Q: How does a binder grip a mostly helical surface where exposed leucines and isoleucines lie among charged side chains? It has to cover the greasy parts without stranding a charge away from water. Here the surface belongs to an AraC family transcriptional regulator from Sphingobacteriaceae, and the binder is a nanobody.

Target: MLKAAKILEEQMTQKFPGVNALATSVQVSPSKLKRDFKKEHGLTPLEYFRTRQIIYITGMLNGRQKTIKELAMMLGFKKISAFSVWYRKISGTDII

Starting nanobody: QVQLVESGGGMVQPGGSLRLSCAASGFTFSKAGMSWVRRAPGKGPEWVSTINYDGGSTSYADSVKGRFTISRDNAKNTLYLQMNSLKPEDTALYYCTAFRPGESSEPGAIEVYWGQGTQVTVSS

Predicted starting complex, target first:
């Protein structure tokens, strides 16, 4: 499971790779990955991935390293509004 | 109300050591994952290390692997970072973060909390 967490950390600015692809990369079944990852980390693979994304987004905005538009585009959103709605859903916090 | 208070930063010469602490309150510490994140002058946030809720799993950025050790004491609600063999490149504001599953029904929803940071300066 350490390799799976490493992959998620390295890809946090990209799309979530999906449980099936992640399971293949670490040579286990998707069911075993989900169960063992949750047991070891206390989070699902997706929750773990979102943690890294929120840390990155918040840090870049607070440090004024990137604009909301730049972050939306980098994460694959076509509209800032879609990014803002998504961010609120995953974090419970509005992005200004 | 969640509070994360970092301490233990300071000035140190290259090759030196520091131990950072993060005192946590306002949430069930033993059910939260914890990370250290640093911000160097003029740069974006850099993830340093993560430890799971019971300390059974740790991970490190390649730049600190073998030099830094993350640990936690759930009885004292405290997170630690032992930093050895410090380099000028380690100069940064170091933040404690806590994360746990969010209450939203959205898949992957996660709540993340940040401390104020403690400054580490590695200079001759």
């Amino acid at each position: 499971m350490l390799k799976a967490a490493k992959i998620l950390e390295e890809q946090m600015t990209q799309k979530f790779p999906g449980v099936n692809a992640l399971a293949t990369s670490v040579q286990v079944s998707p069911s075993k990955l989900k169960r063992d990852f949750k047991k070891e980390h206390g989070l699902t693979p997706l929750e773990y991935f979102r943690t890294r994304q929120i840390i990155y987004i918040t840090g870049m905005l607070n440090g004024r390293q990137k604009t909301i538009k730049e972050l939306a585009m980098m994460l694959g959103f076509k509209k800032i509004s879609a990014f803002s709605v998504w961010y609120r859903k995953i974090s419970g916090t509005d992005i200004i | 109300q969640v509070q994360l208070v970092e301490s233990g930063g300071g000035m140190v010469q290259p090759g030196g050591s520091l131990r950072l602490s993060c005192a946590a309150s306002g949430f069930t510490f033993s059910k939260a994952g914890m990370s250290w994140v640093r911000r160097a002058p003029g740069k974006g946030p850099e993830w340093v290390s993560t430890i799971n809720y019971d300390g059974g799993s740790t991970s490190y950025a390649d730049s600190v692997k073998g030099r830094f050790t993350i640990s936690r004491d759930n009885a004292k609600n405290t997170l630690y970072l032992q930093m050895n063999s410090l380099k000028p490149e380690d100069t940064a504001l170091y933040y404690c973060t806590a994360f746990r599953p969010g209450e939203s029904s959205e898949p992957g929803a996660i709540e993340v909390y940040w401390g104020q940071g403690t400054q580490v300066t590695v200079s001759s």

A: All structures and binding effects here are computed estimates, untested by experiment. Numbering runs sequentially along each chain, without an antibody scheme. Every substitution is in the nanobody, and each design is compared with the parent sequence, the best one so far.

Q: In CDR2, D54 has no steady contact, while S57 hydrogen-bonds to target E40. What do D to K at position 54 and S to A at position 57 do?

A: They tighten the predicted interaction, and this becomes the parent sequence. A57 rests on target E40 without the hydrogen bond, and K54 grazes target K39. Replacing a negative charge with a positive one near E40 may help, though this design cannot separate the substitutions.

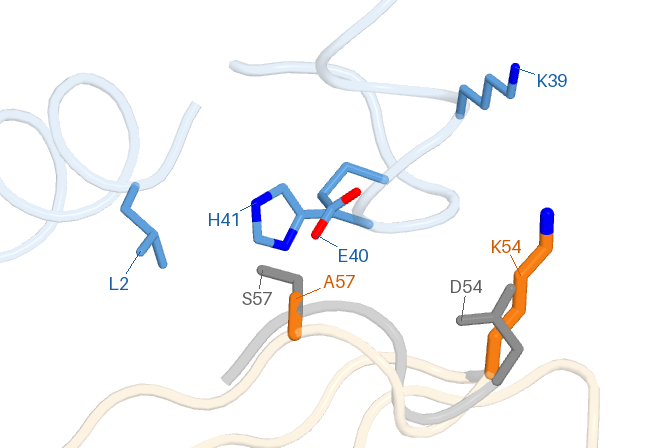
D to K at position 54 and S to A at position 57, with old side chains gray, new ones orange, and target L2, K39, E40 and H41 blue. Here and below, any dashes link polar atoms that lie close in one sampled model; only those that persist from model to model count as bonds in the text.

Q: A109 in CDR3 lies against target I90. Is A to G at position 109 likely to hurt?

A: Yes, predicted binding suffers badly, and no reliable pose emerges. Glycine probably both removes a hydrophobic contact and makes the loop floppier.

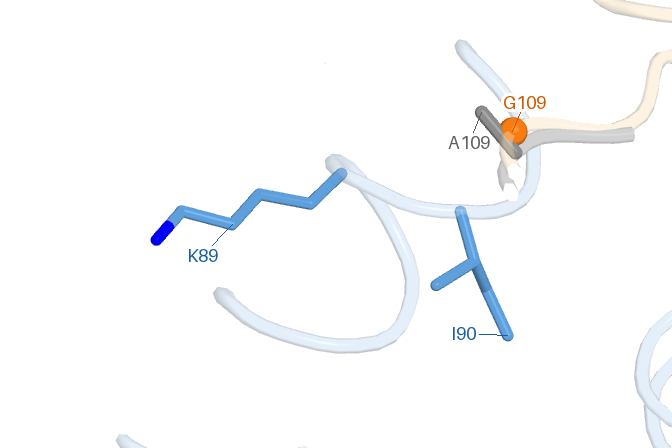
A to G at position 109, beside target K89 and I90.

Q: Y53 in CDR2 touches target H41 and G42, and F99 in CDR3 covers target L43 and T51. What is the verdict on Y to L at position 53 with F to H at position 99?

A: Neutral; predicted binding is flat, so the parent sequence stays. L53 makes no steady contact, while H99 keeps both of phenylalanine's partners, suggesting that another ring can serve there.

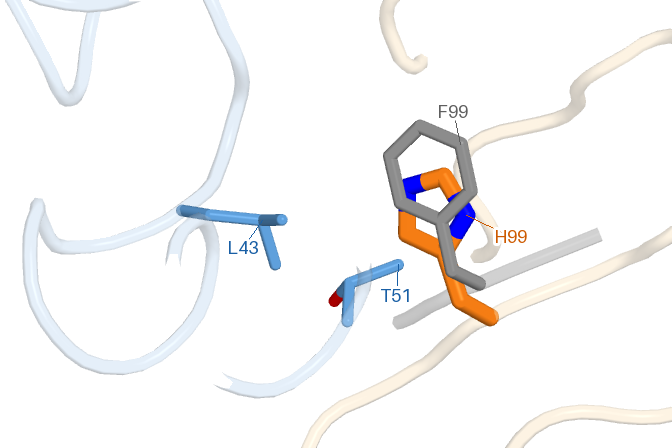
F to H at position 99, beside target L43 and T51.

Q: A57 touches target E40. I110 in CDR3 nestles against target L43, R50 and T51, with a backbone-to-backbone hydrogen bond to target I90. What do A to K at position 57 and I to H at position 110 do?

A: They greatly loosen the modelled interaction, leaving no trustworthy pose. Losing isoleucine's hydrophobic packing is a plausible cause, but either substitution could be responsible.

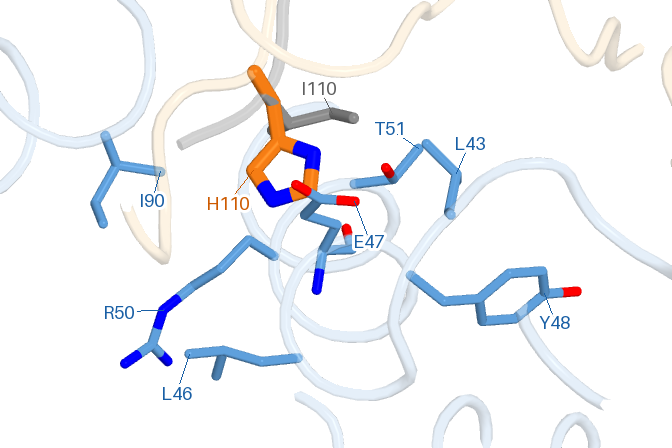
I to H at position 110, laid onto the parent sequence's pose among target L43, R50, T51 and I90.

Q: T50 in CDR2 now just brushes target Y48, and F99 covers target L43 and T51. Would T to M at position 50 with F to T at position 99 hurt?

A: Yes, the pair is predicted to hurt. M50 lies against target Y48, but T99 reaches only T51, and nanobody I110 also loses target L43. Uncovering that leucine may outweigh methionine's new contact.

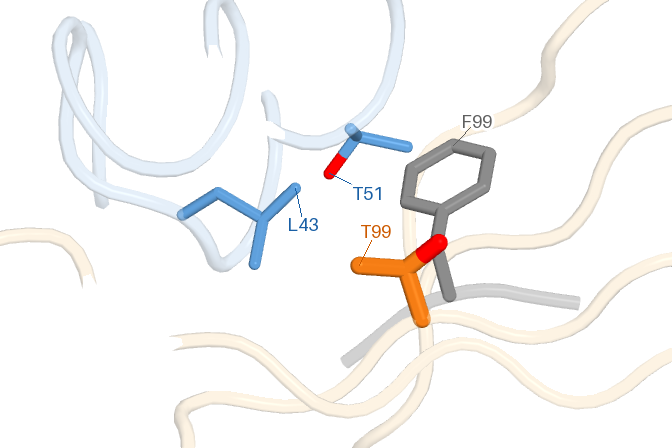
F to T at position 99, beside target L43 and T51.

Q: With T50 still brushing target Y48, and E111 in CDR3 lacking a steady partner, how do you judge T to Q at position 50 with E to R at position 111?

A: Favourable; predicted binding goes up, and both join the parent sequence. Q50 hydrogen-bonds to the backbone of target H41, while R111 bonds to that of target S91 and touches G92. Their longer reach may compensate for nanobody W47, N52 and Y53 losing contacts with target E9, E40 and G42, respectively.

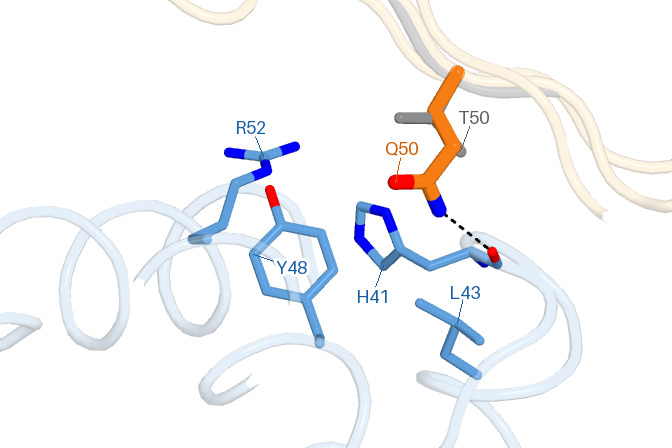
T to Q at position 50, with the old binder laid onto the new pose near target H41, Y48 and R52.

Q: A57 rests on target E40, and P101 in CDR3 skims target E47. What comes of A to T at position 57 with P to S at position 101?

A: Nothing notable; the predicted interaction holds, and neither is kept. T57 hydrogen-bonds to the backbone of target E40, and S101 to target E47. Such bonds may merely replace bonds to water.

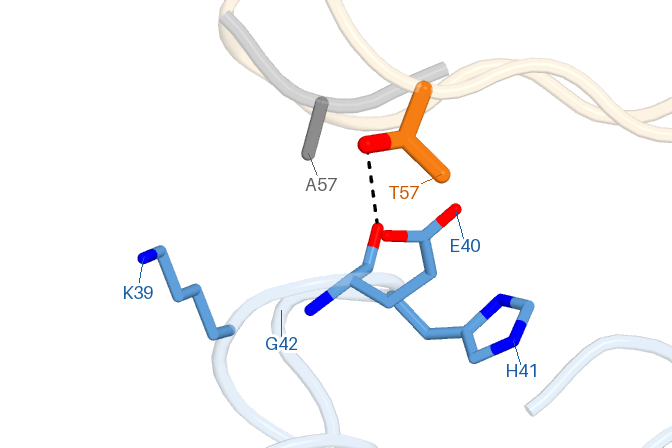
A to T at position 57, beside target K39, E40, H41 and G42.

Q: I110 currently touches target T51 and pairs its backbone with target I90. Is I to H at position 110 likely to hurt on its own?

A: Yes, expected binding falls sharply, with no dependable pose. This substitution alone is enough, probably because a flat, polar ring suits the spot poorly compared with a branched hydrocarbon.

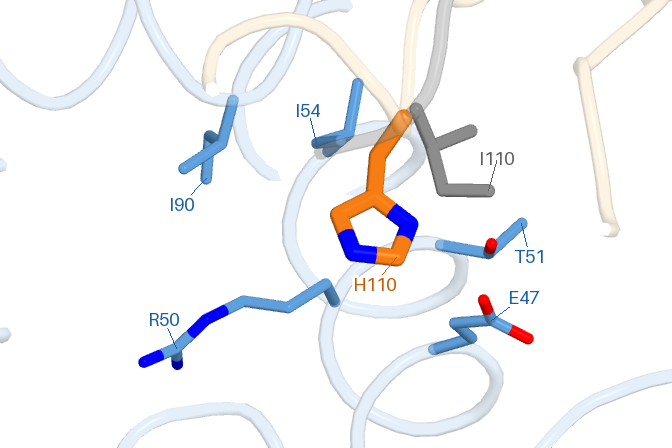
I to H at position 110, among target E47, R50, T51, I54 and I90.

Q: Q50 bonds to the backbone of target H41, and V112 in CDR3 touches target I54. What is the verdict on Q to T at position 50 with V to L at position 112?

A: Unfavourable; computed binding goes down. Yet T50 hydrogen-bonds to target R52, and L112 reaches both target I54 and I55. The contacts do not explain the decline.

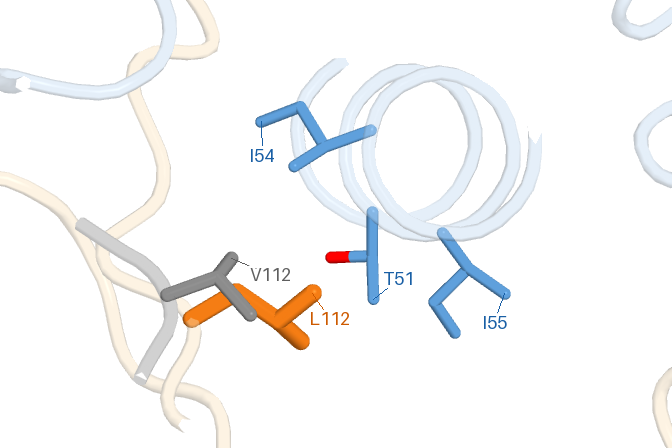
V to L at position 112, beside target T51, I54 and I55.

Q: G102 in CDR3 has no steady target contact. What does G to L at position 102 do?

A: It tightens the modelled interaction and enters the parent sequence. L102 settles against target S91, although nanobody S104 and R111 lose their hydrogen bonds to the target backbone. Added packing or a less flexible loop could account for the gain.

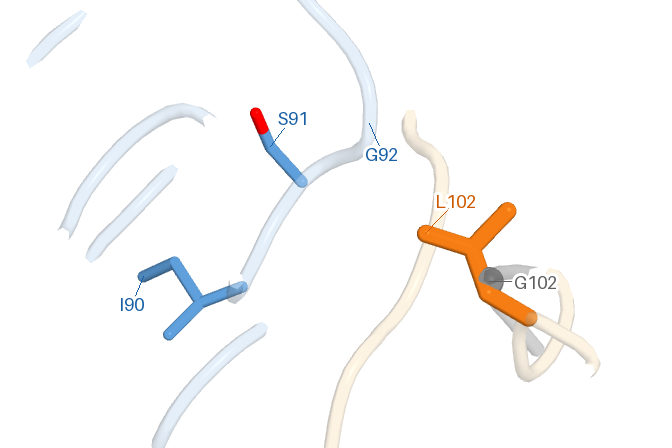
G to L at position 102, beside target I90, S91 and G92.

Q: In this parent sequence, Q50 hydrogen-bonds to target R52. Would Q to Y at position 50 hurt?

A: Yes, it is expected to weaken binding. Y50 bonds to target H41 and leans on H41 and Y48, while nanobody R111 gains bonds to the target backbone. Those gains leave the result unexplained, though the rigid ring may fit less comfortably than glutamine.

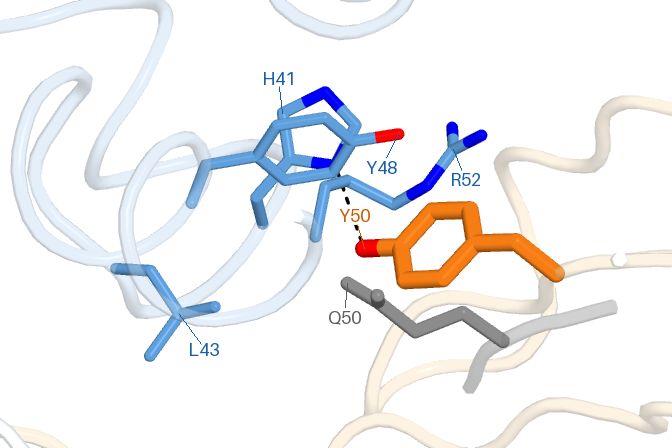
Q to Y at position 50, among target H41, L43, Y48 and R52.

Q: G108 in CDR3 skims target L46, E47, R50 and I90, and I110 engages target L43, R50, T51 and I90. How do you judge G to D at position 108 with I to H at position 110?

A: Strongly unfavourable; predicted binding goes far down. D108 only grazes target L46 and R50. H110 lies on target E47, giving up isoleucine's contacts and the backbone bond. Histidine's earlier effect could explain this, so aspartate's share is unknown.

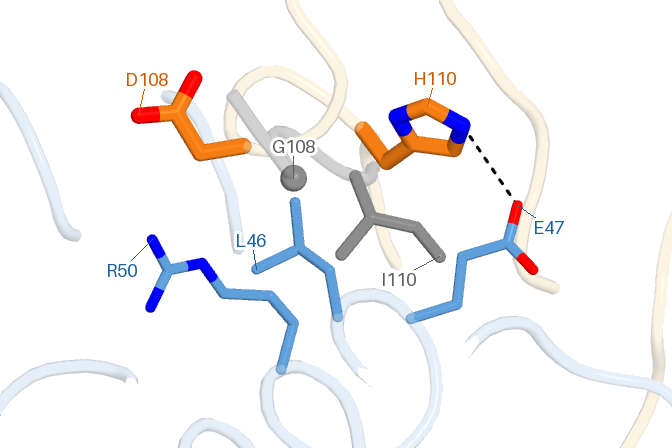
G to D at position 108 and I to H at position 110, with the old binder laid onto the new pose near target L46, E47 and R50.

Q: Q50 bonds to target R52, and R111 now rests on target T93. What do Q to T at position 50 and R to E at position 111 do?

A: They loosen the predicted interaction greatly. T50 finds no steady partner, and E111 scarcely reaches target S91. Restoring these starting residues supports the earlier inference that the longer pair reaches the target better.

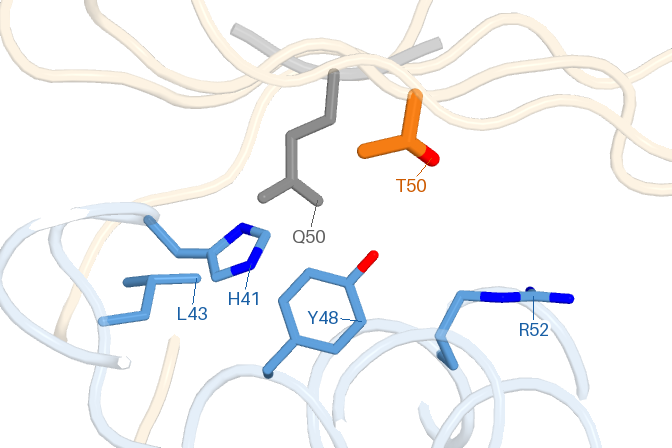
Q to T at position 50, among target H41, L43, Y48 and R52.

Q: From those same contacts with target R52 and T93, would Q to T at position 50 with R to I at position 111 hurt?

A: Yes, predicted binding drops, though less severely. T50 again lacks a partner, and I111 brushes target S91. Only position 111 differs from the previous design, which suggests that a negative charge there carries its own cost.

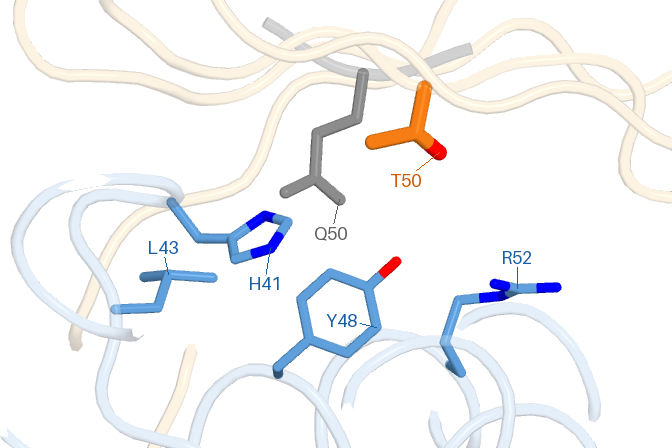
Q to T at position 50, near target H41, L43, Y48 and R52.

Q: Q50 bonds to target R52, and I110 engages target L43, R50, T51 and I90. What is the verdict on Q to E at position 50 with I to D at position 110?

A: Very unfavourable; computed binding plunges, and no credible pose remains. Despite the nearby target arginines, burying aspartate in isoleucine's place is probably costly. Glutamate may contribute too.

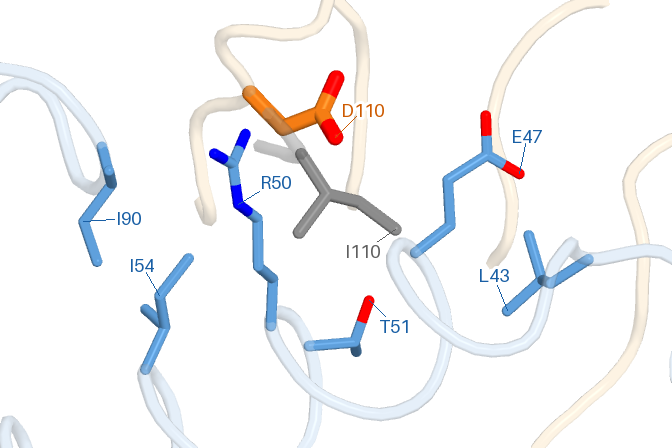
I to D at position 110, among target L43, R50, T51 and I90.

Q: S35 in CDR1 only grazes target I55. What does S to G at position 35 do?

A: Little; the modelled interaction holds, and the parent sequence stays. G35 has no steady contact, while nanobody P45 picks up target I55. The serine apparently contributes little.

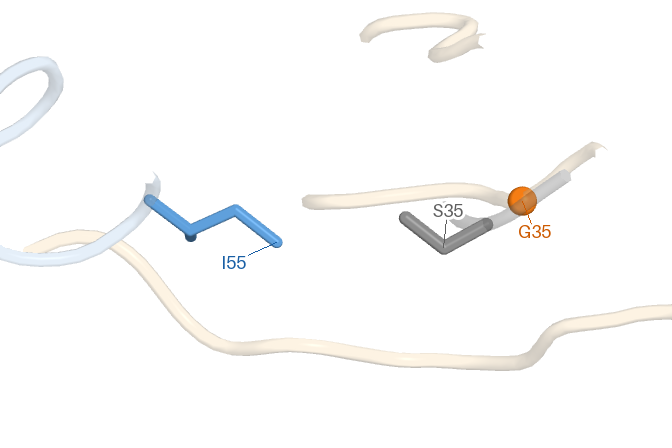
S to G at position 35, beside target I55.

Q: A57 sits against target E40. Is A to S at position 57 likely to hurt?

A: No, predicted binding stays about the same, and alanine is retained. S57 keeps the contact and adds a hydrogen bond to that glutamate's backbone. This indifference hints that K54 drives the first design's gain, although the surrounding sequence now differs.

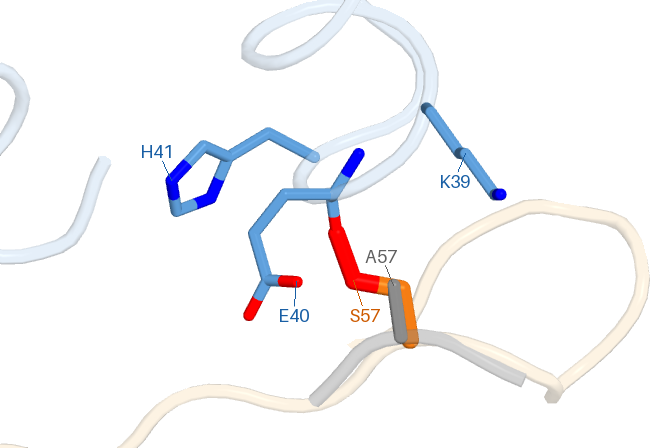
A to S at position 57, beside target K39, E40 and H41.

Q: E106 in CDR3 lies along target K89 and I90. How do you judge E to L at position 106?

A: Neutral; expected binding is flat, and it is not adopted. L106 touches the same residues, and nanobody S104 regains its bond to the backbone of target K89. Packing seems to matter more here than charge.

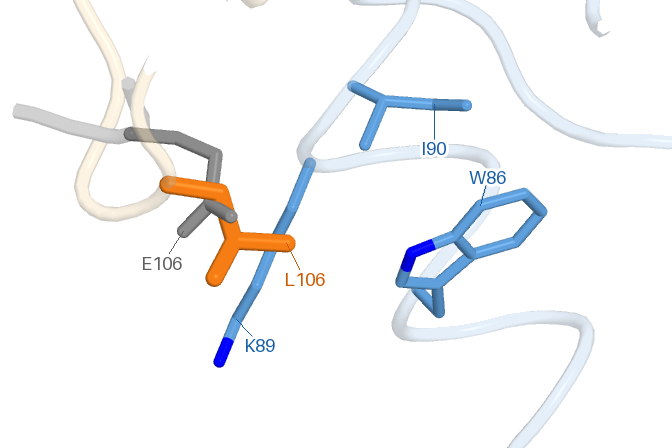
E to L at position 106, beside target W86, K89 and I90.

Q: Which design comes out best overall?

A: The one carrying Q50, K54, A57, L102 and R111. Its predicted binding is far better than the starting nanobody's, and its interface is modelled with confidence.

Its sequence: QVQLVESGGGMVQPGGSLRLSCAASGFTFSKAGMSWVRRAPGKGPEWVSQINYKGGATSYADSVKGRFTISRDNAKNTLYLQMNSLKPEDTALYYCTAFRPLESSEPGAIRVYWGQGTQVTVSS

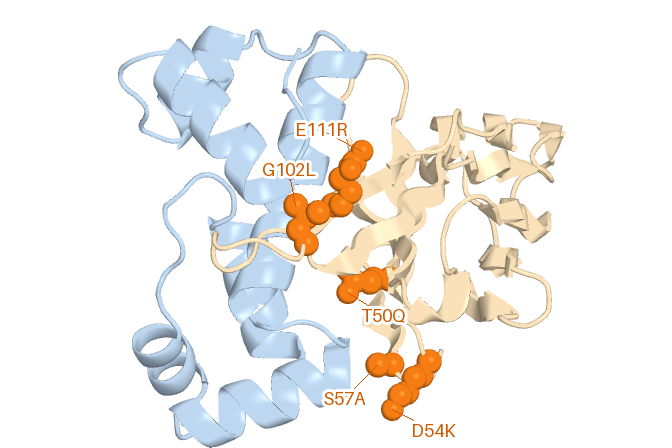
The whole final complex, with the target pale blue, the nanobody pale orange and side chains that differ from the start as orange spheres.

Q: What does this target want from a binder?

A: The predictions favour a hydrophobic CDR3 core: isoleucine at 110 against target L43, R50 and T51, its backbone paired with target I90, and alanine at 109 against that same I90. A ring at 99 probably helps cover target L43, and leucine at 102 extends the packing to target S91. Nanobody V37, V112 and W114 cover target I54 and I55, while nanobody D62 forms a salt bridge with target K6, though their individual contributions are untested.

Around that core, the predictions favour flexible, polar glutamine at 50 together with arginine at 111, and possibly lysine at 54. Position 57 accepts several small side chains, and 35 and 106 tolerate the substitutions tried. They argue against histidine at 110, glycine at 109 and tyrosine at 50, and probably against acidic residues at 110 or 111. An extra hydrogen bond or contact is not enough by itself to improve predicted binding.